How does a small protein hold on to a surface that is part exposed backbone, part greasy side chain and part charge? That is the problem posed by this site on a desulfoferrodoxin ferrous iron-binding domain-containing protein from the Terrabacteria group. A binder has to cover nonpolar patches while giving the polar groups it buries new hydrogen-bond partners.

The target sequence, possibly a single domain of the protein: MPEAPILGPVNMVADLSVASDFEKKHTPHIEAATVDGVGIVSVTVGWGVPHPNQPDHFIGWIELFAGEASIARFDLSPVVTAPTVSVAVDLEPGTVVRAVEHCNLHGLWAAELTL

The starting design, an 84-residue minibinder: GRRARRRRLLRILREARRSLRSLEGDSDDVHAALFPFDFDPGDLSGPLPQVVKSRTPRGSPARRAQARLVRIMIRRLERALRAS

Co-folded model of the target and the binder:
Amino acid sequence: MPEAPILGPVNMVADLSVASDFEKKHTPHIEAATVDGVGIVSVTVGWGVPHPNQPDHFIGWIELFAGEASIARFDLSPVVTAPTVSVAVDLEPGTVVRAVEHCNLHGLWAAELTL
Amino acid sequence: GRRARRRRLLRILREARRSLRSLEGDSDDVHAALFPFDFDPGDLSGPLPQVVKSRTPRGSPARRAQARLVRIMIRRLERALRAS
Repeated sequence: MPEAPILGPVNMVADLSVASDFEKKHTPHIEAATVDGVGIVSVTVGWGVPHPNQPDHFIGWIELFAGEASIARFDLSPVVTAPTVSVAVDLEPGTVVRAVEHCNLHGLWAAELTL
Repeated sequence: GRRARRRRLLRILREARRSLRSLEGDSDDVHAALFPFDFDPGDLSGPLPQVVKSRTPRGSPARRAQARLVRIMIRRLERALRAS
């Protein structure tokens, strides 16, 4: 079975409605919309429960996948950039989009959205 | 005020144009101008775009879609500047 292209253990919360604040703040929030005929996927870390964005505690990057394929990776600047990204996509309805983020202290966290 | 709003729009437009040149270039590594899907050049009190370093492979559908989106946003910013 092919693994995701990101090495190491990836944390994925099964049910956010009962998740801890720690789990909620790390789980990427994925939204999809269409703007002027262009599909857009938005990913925010710390959407419901804010995540720190400090020199010693930050989200370092966010990567977006369609199936096994990486669509784009975004390298964030600690403090300077908010841990939210948006990416234009050209994907069929029913495609599973997976977001992975890296917290420098607390590792890799993922979520999925079916378009 | 009106002058501050115009200066902010010009800054965003410059960043968008830089991002588009990067997307049209020969590297997988780009300067991505990331527009929130609810970005409104007429209301800068809402979410604003950020520019981040991104790896978006050349020739990919996502690379082409991103360039298309940035061109749309440049046109919106230009319209807002003409109205300002």

At the start, the binder's second strand pairs with the target backbone at R73 and D75, and both binder strands lean on target F74. The binder's second helix lies across target D36, V38, I40 and A88.

Every structure and binding effect described here is computed, not measured. A script picks the edits, all in the binder, and each design is compared with the reference, the best design so far. Edits carry forward only when their design becomes the reference.

## Positions 57 and 72

Do P to S at position 57 and I to L at position 72 leave binding intact? No, they are predicted to impair it severely. In the reference, binder P57 only grazes target I71, while binder I72 rests against target D36. The edited binder has no reliable placement, so its contacts cannot explain the loss. Serine may loosen a loop that proline holds stiff, but the leucine could also be responsible.

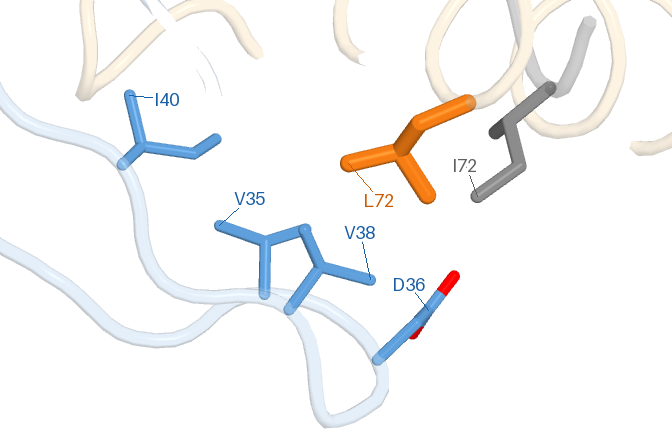
I to L at position 72, with the old side chain gray, the new one orange, and target V35, D36, V38 and I40 blue. The close-ups each come from a single predicted structure, whose polar contacts are dashed; the description keeps to bonds found in a majority of the models.

## Positions 10 and 76

Are L to R at position 10 and R to K at position 76 positive, negative or null for affinity? Strongly negative, by prediction. Binder L10, in the first helix, has no lasting contact with the target, whereas R76, in the second, forms a salt bridge with target D36. No dependable complex emerges after the edits. Lysine keeps the charge but has less reach than arginine, and a charge at position 10 might disturb the binder's own fold.

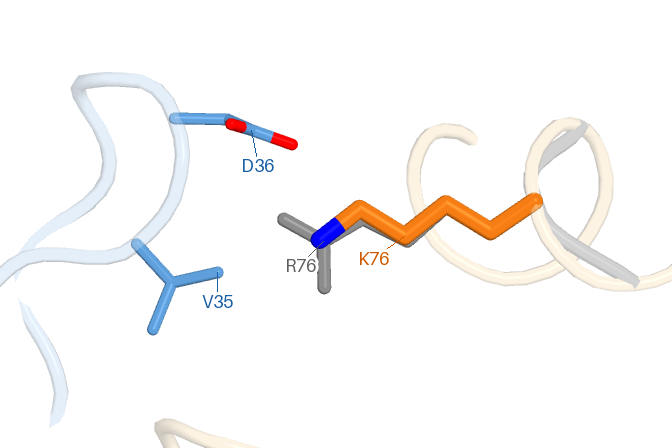
R to K at position 76, overlaid on the reference pose beside target V35 and D36.

## Positions 37 and 54

Would F to Q at position 37 and S to T at position 54 make the binder better? Probably not; it looks far worse in the model. The binder's loop residue F37 covers target E31, A33, I40 and S42, and its S54 touches target F74 while hydrogen-bonding to the backbone of target R73. Where the new residues sit is uncertain. Glutamine may be too polar for its patch, or threonine's extra methyl may crowd the paired strands.

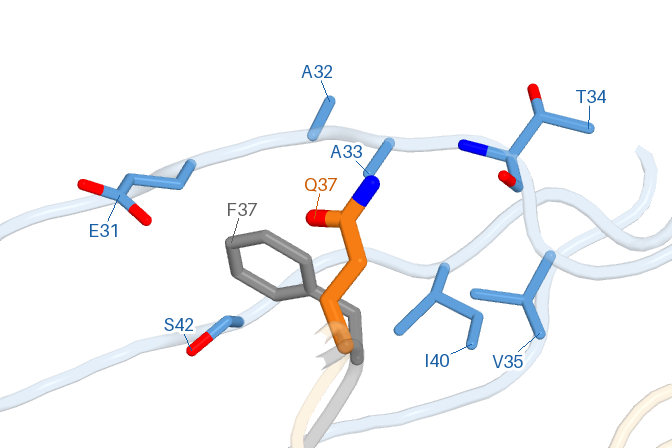
F to Q at position 37, overlaid on the reference pose near target E31, A33, I40 and S42.

## Positions 56 and 61

How does the design with T to I at position 56 and P to Y at position 61 stack up against the reference? Far behind it on predicted binding. Binder T56 lies against target A72, and binder P61 just brushes target D90. The variant finds no convincing position. It loses a loop hydroxyl and a proline that may help start the second helix, so altered local shape is one possible cause.

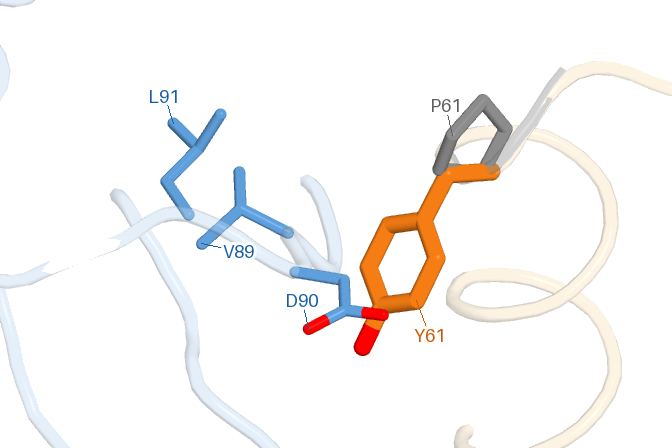
P to Y at position 61, overlaid on the reference pose near target V89, D90 and L91.

## Positions 35 and 55

Will F to I at position 35 and R to V at position 55 let the binder engage the target more strongly? No, it is expected to engage much less strongly. Both original residues hydrogen-bond through their backbone, F35 to target S86 and R55 to the backbone of target R73. The replacements could in principle do the same, yet no trustworthy arrangement results. The contacts leave this loss unexplained.

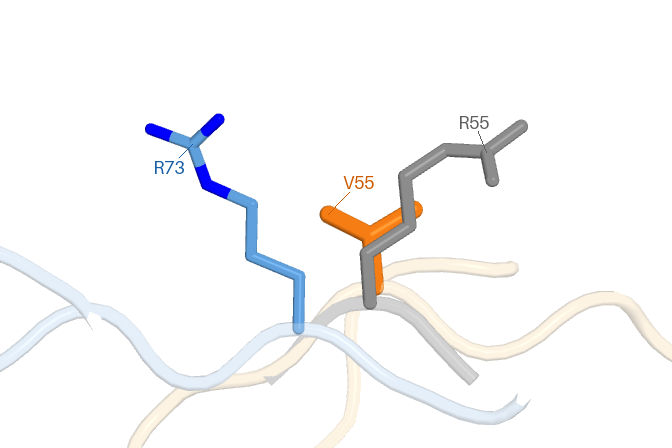
R to V at position 55, overlaid on the reference pose beside target R73.

## Positions 57 and 76

What consequence do P to I at position 57 and R to M at position 76 have for binding? Computed binding becomes much weaker. Binder P57 has only a glancing contact with target I71, but binder R76 pairs with the negative charge of target D36, which neutral methionine cannot do. With the new complex unresolved, the missing charge and a more flexible loop are both plausible causes.

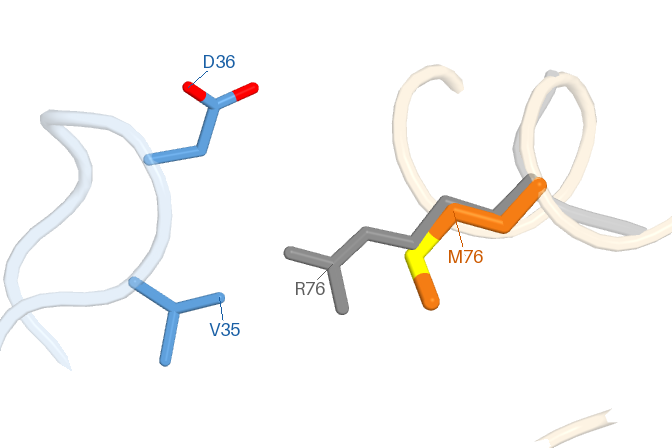
R to M at position 76, with target V35 and D36.

## Positions 35 and 76

Does binding survive F to H at position 35 and R to W at position 76 intact? No, the prediction is a steep decline. In the reference, binder F35 bonds through its backbone to target S86, and binder R76 complements target D36. The edited design cannot be placed with confidence. Tryptophan offers bulk where there was charge, and histidine makes the loop more polar; either might contribute.

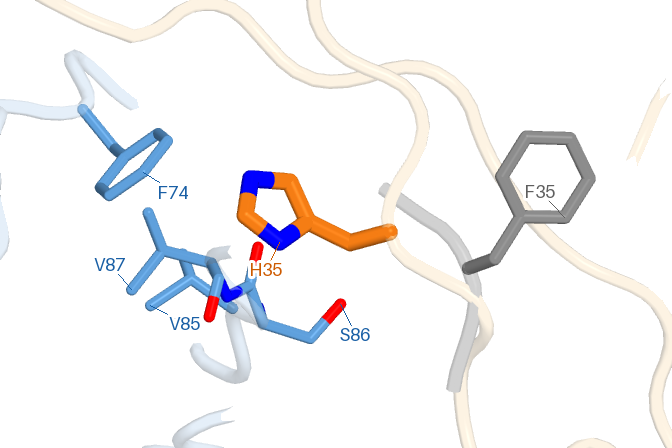
F to H at position 35, overlaid on the reference pose near target F74, V85, S86 and V87.

## Positions 55 and 68

Do R to K at position 55 and R to A at position 68 rate as positive, negative or null for affinity? Most likely negative, by a wide computed margin. Binder R55 pairs backbone to backbone with target R73, and binder R68 leans on target V38. The new contacts are unknown. Arginine's long stem can serve as nonpolar packing, which alanine probably loses, though the lysine cannot be cleared of blame.

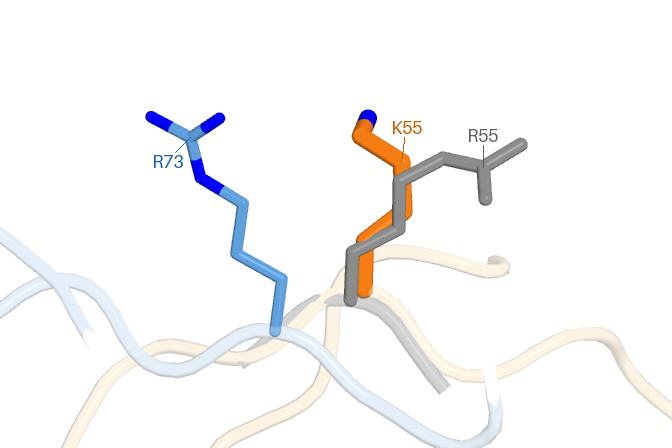
R to K at position 55, overlaid on the reference pose beside target R73.

## Positions 55 and 72

Would R to M at position 55 and I to T at position 72 improve the binder? Probably not; predicted binding looks much worse. Binder R55 belongs to the strand pairing at target R73, and binder I72 meets target D36. The model settles on no clear binding mode for the variant. Threonine is smaller than isoleucine and less suited to a helix, while arginine's side chain may matter in ways its backbone contact does not reveal.

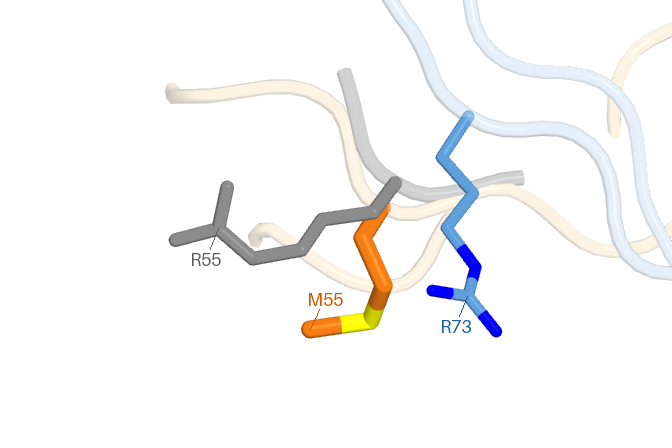
R to M at position 55, overlaid on the reference pose beside target R73.

## Positions 52 and 53

How does the design with V to M at position 52 and K to G at position 53 compare with the reference? It falls far behind in modelled binding. In the binder's second strand, V52 presses on target F74 and K53 pairs with the backbone of target D75. Neither contact can be confirmed afterward. Glycine can still make backbone hydrogen bonds, but its flexibility may destabilize the strand, and methionine may fit poorly in valine's space.

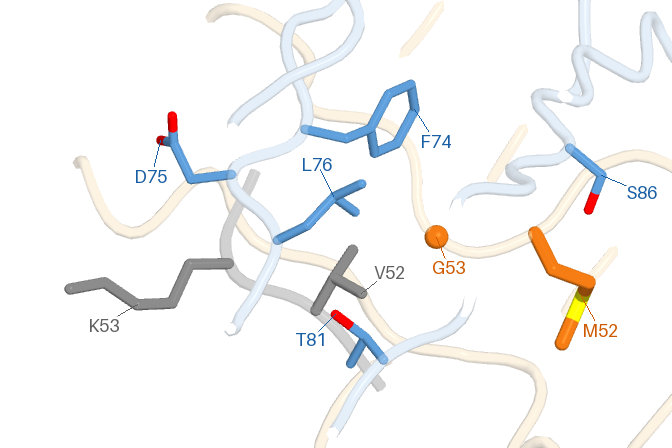
V to M at position 52 and K to G at position 53, overlaid on the reference pose near target F74, D75 and L76.

## Positions 34 and 37

Will L to M at position 34 and F to A at position 37 let the binder engage the target more strongly? Yes, more strongly, according to the prediction. Binder M34 sits against target F74 and V85, as leucine does before it. Binder A37 gives up phenylalanine's broad contact and only skims target A33, V35 and I40. A smaller residue may let the loop settle, or flexible methionine may fit better; the pair does not separate these ideas. Both edits carry forward in the new reference.

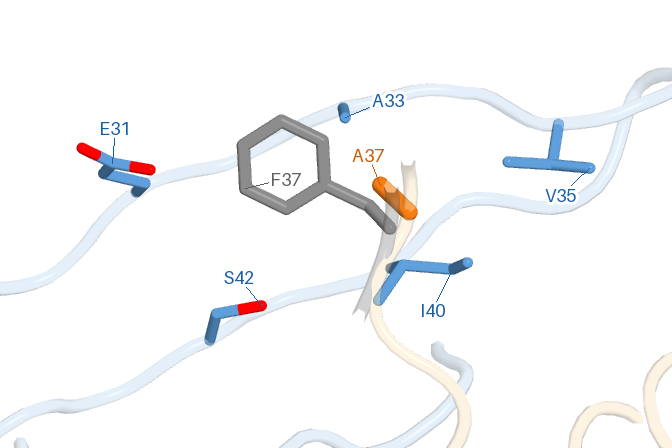
F to A at position 37, with target E31, A33, V35, I40 and S42.

## Positions 50 and 65

What do Q to E at position 50 and A to V at position 65 do to binding? It is predicted to become far weaker. Binder Q50 hydrogen-bonds to the backbone of target A82 and T84, and binder A65 nestles against target A88 and V89. The variant has no credible docked position. Charged glutamate lacks glutamine's hydrogen-bond donor, which may matter here, and branched valine may push the helix away.

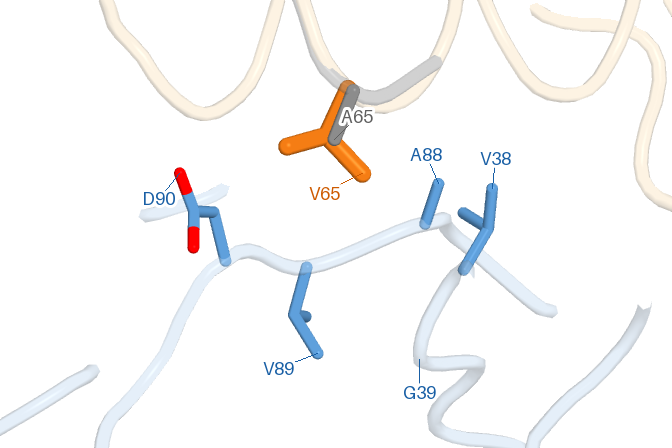
A to V at position 65, overlaid on the reference pose near target V38, A88 and V89.

## Positions 55 and 72 again

Do R to H at position 55 and I to K at position 72 leave binding intact? No, computed binding suffers badly. In this reference, binder R55 both pairs with and lies against target R73, while binder I72 touches target D36. Lysine might seem a natural partner for that aspartate, but no reliable structure supports such a pairing. Lost packing at either position is a possible explanation.

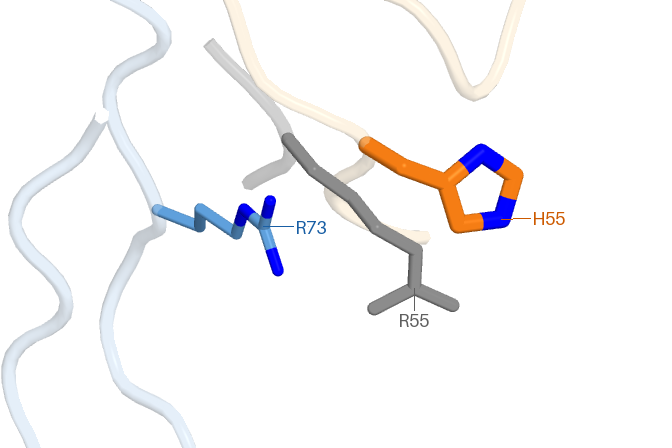
R to H at position 55, overlaid on the reference pose beside target R73.

## Positions 50 and 76

Are Q to H at position 50 and R to Y at position 76 positive, negative or null for affinity? The expected effect is heavily negative. Binder Q50 reaches the backbone of target A82 and T84, and binder R76 bridges to target D36. Although the new geometry is undetermined, histidine's ring may miss the bonds that glutamine makes, and tyrosine has no positive charge to offer.

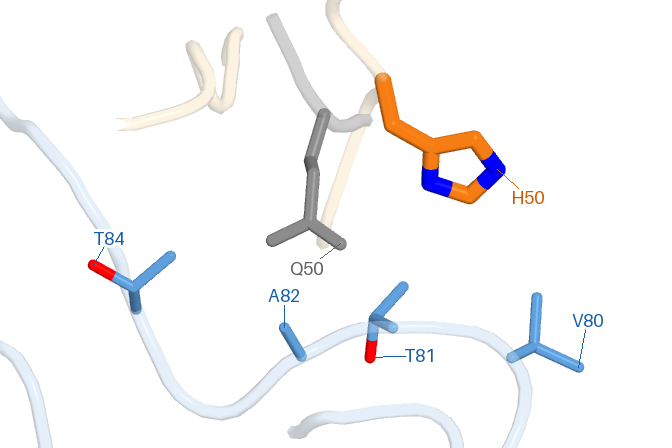
Q to H at position 50, with target V80, T81, A82 and T84.

## Positions 56 and 66

Would T to W at position 56 and Q to Y at position 66 make a better binder? Probably not; the computed result is far worse. Binder T56 lightly meets target I71 and A72, while binder Q66 rests on target A88 and hydrogen-bonds to its backbone. The edited binder gains no definite footing. Large aromatic rings may not fit here, and tyrosine is unlikely to reproduce glutamine's bond.

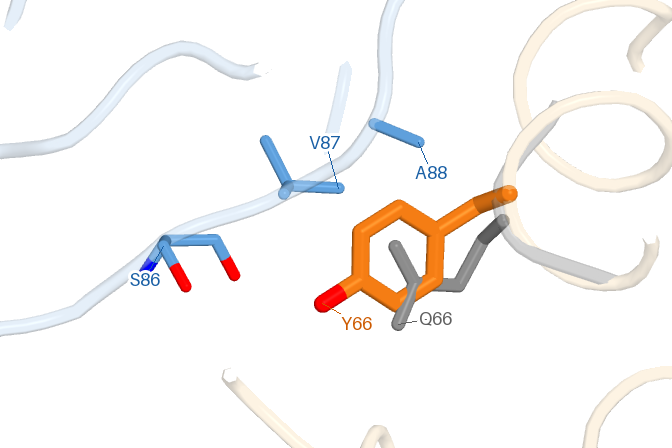
Q to Y at position 66, overlaid on the reference pose near target S86, V87 and A88.

## Positions 50 and 54

Where does the design with Q to I at position 50 and S to D at position 54 stand against the reference? Far behind it on predicted binding. Both original side chains hydrogen-bond to the target backbone, Q50 at A82 and T84, and S54 at R73. The variant's placement is unclear. Isoleucine's side chain cannot make such bonds, and aspartate would probably bury a charge beside target F74.

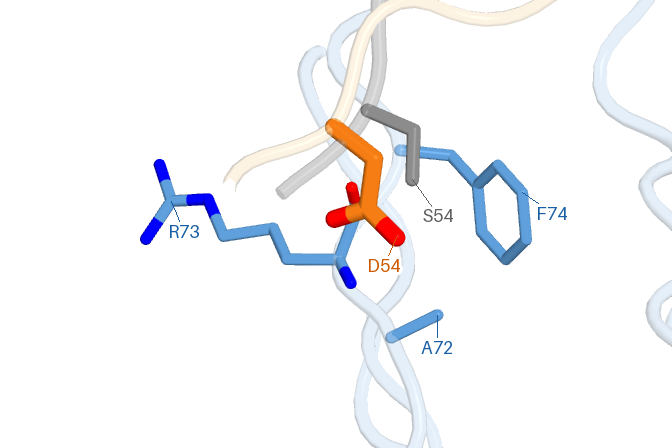
S to D at position 54, overlaid on the reference pose near target A72, R73 and F74.

## Positions 37 and 76

Will A to L at position 37 and R to D at position 76 tighten the binder's hold? No, the modelled hold is much weaker. Binder L37 makes fuller contact than alanine, covering target A33, I40 and S42. Binder D76, however, replaces the salt bridge with a negative charge close to target D36, and binder Q50 no longer rests on target A82. Repulsion is the likeliest cause, although leucine's own effect is not isolated.

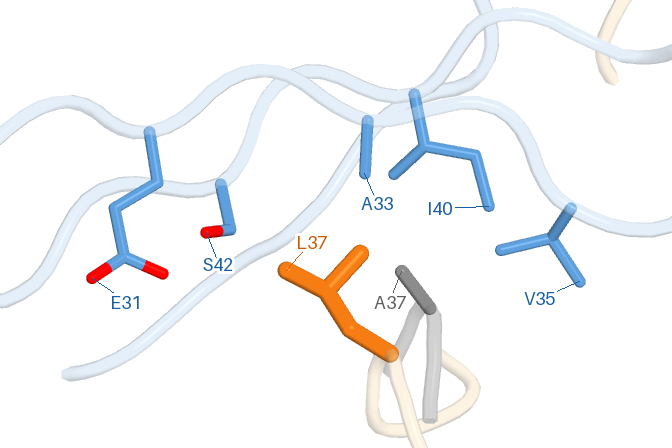
A to L at position 37, with target E31, A33, V35, I40 and S42.

## Positions 37 and 54 again

What consequence do A to P at position 37 and S to A at position 54 have for binding? Predicted binding becomes stronger. Binder P37 settles onto target A33 and I40, which alanine only skims. Binder A54 loses serine's hydrogen bond to target R73 but stays against target F74. Elsewhere, binder A32 now meets target F74 and binder T56 bonds to the backbone of target I71, while binder F35 loses its bond to target S86.

Proline may stiffen the loop while adding compact nonpolar contact, and alanine may suit the neighboring aromatic ring better than a hydroxyl does. Neither edit can take sole credit, and both pass into the new reference.

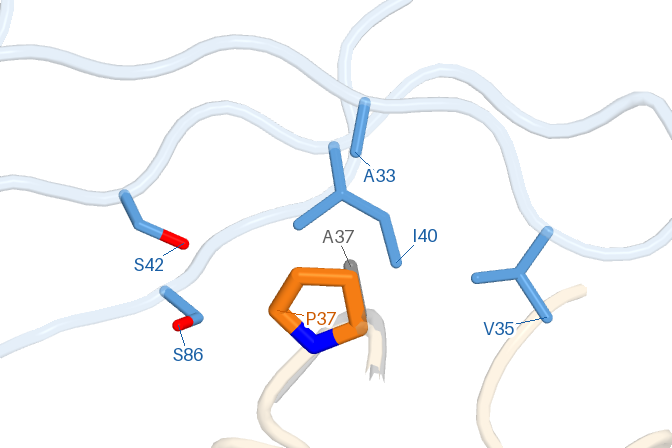
A to P at position 37, with target A33, V35, I40, S42 and S86.

## Positions 32 and 37

Do A to E at position 32 and P to E at position 37 leave binding intact? No, they are predicted to damage it greatly. In the reference, binder A32 touches target F74, and binder P37 touches target A33 and I40. The edited binder docks differently, with E32 lying against and hydrogen-bonding to target H102, and E37 bonding to target H57. The charges probably make the original nonpolar patches unfavorable, and the edits are dropped.

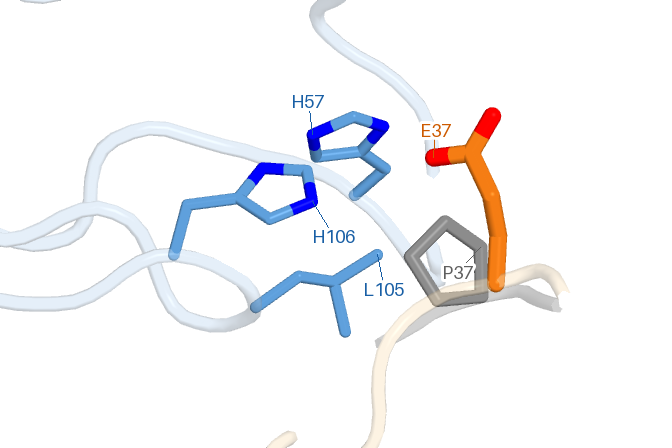
P to E at position 37, with the earlier binder overlaid on the new pose near target H57, L105 and H106.

## What does this target want from a binder?

The best design overall differs from the start by L to M at position 34, F to P at position 37 and S to A at position 54. Its predicted binding is far better than the starting design's, and its interface is modelled with confidence.

Its sequence: GRRARRRRLLRILREARRSLRSLEGDSDDVHAAMFPPDFDPGDLSGPLPQVVKARTPRGSPARRAQARLVRIMIRRLERALRAS

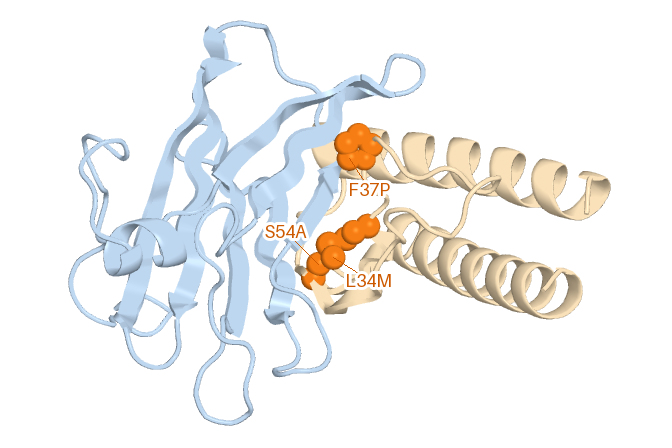
The whole final complex, with the target pale blue, the binder pale orange and the side chains that differ from the start as orange spheres.

The predictions favor a binder strand that pairs with the backbone of target R73 and D75 through positions 55 and 53, with nonpolar binder residues A32, M34, V52 and A54 gathered around target F74. Binder Q50, T56 and Q66 supply polar side chains that bond to the target backbone. At position 37, the favored designs put a compact nonpolar residue near target A33 and I40. Along the binder's second helix, small A65 and larger L69 cover target A88, I72 rests on target D36, and R76 answers that aspartate's charge.

The predictions disfavor designs that bring acidic residues to the nonpolar patches or to target D36, enlarge binder position 54, put glycine in the pairing strand, or add large rings at positions 56 and 66. Every design that replaces binder Q50, R55, P57, I72 or R76 also fares far worse, even with a similar side chain. Because all edits come in pairs, these are patterns across designs and do not establish the effect of any single edit.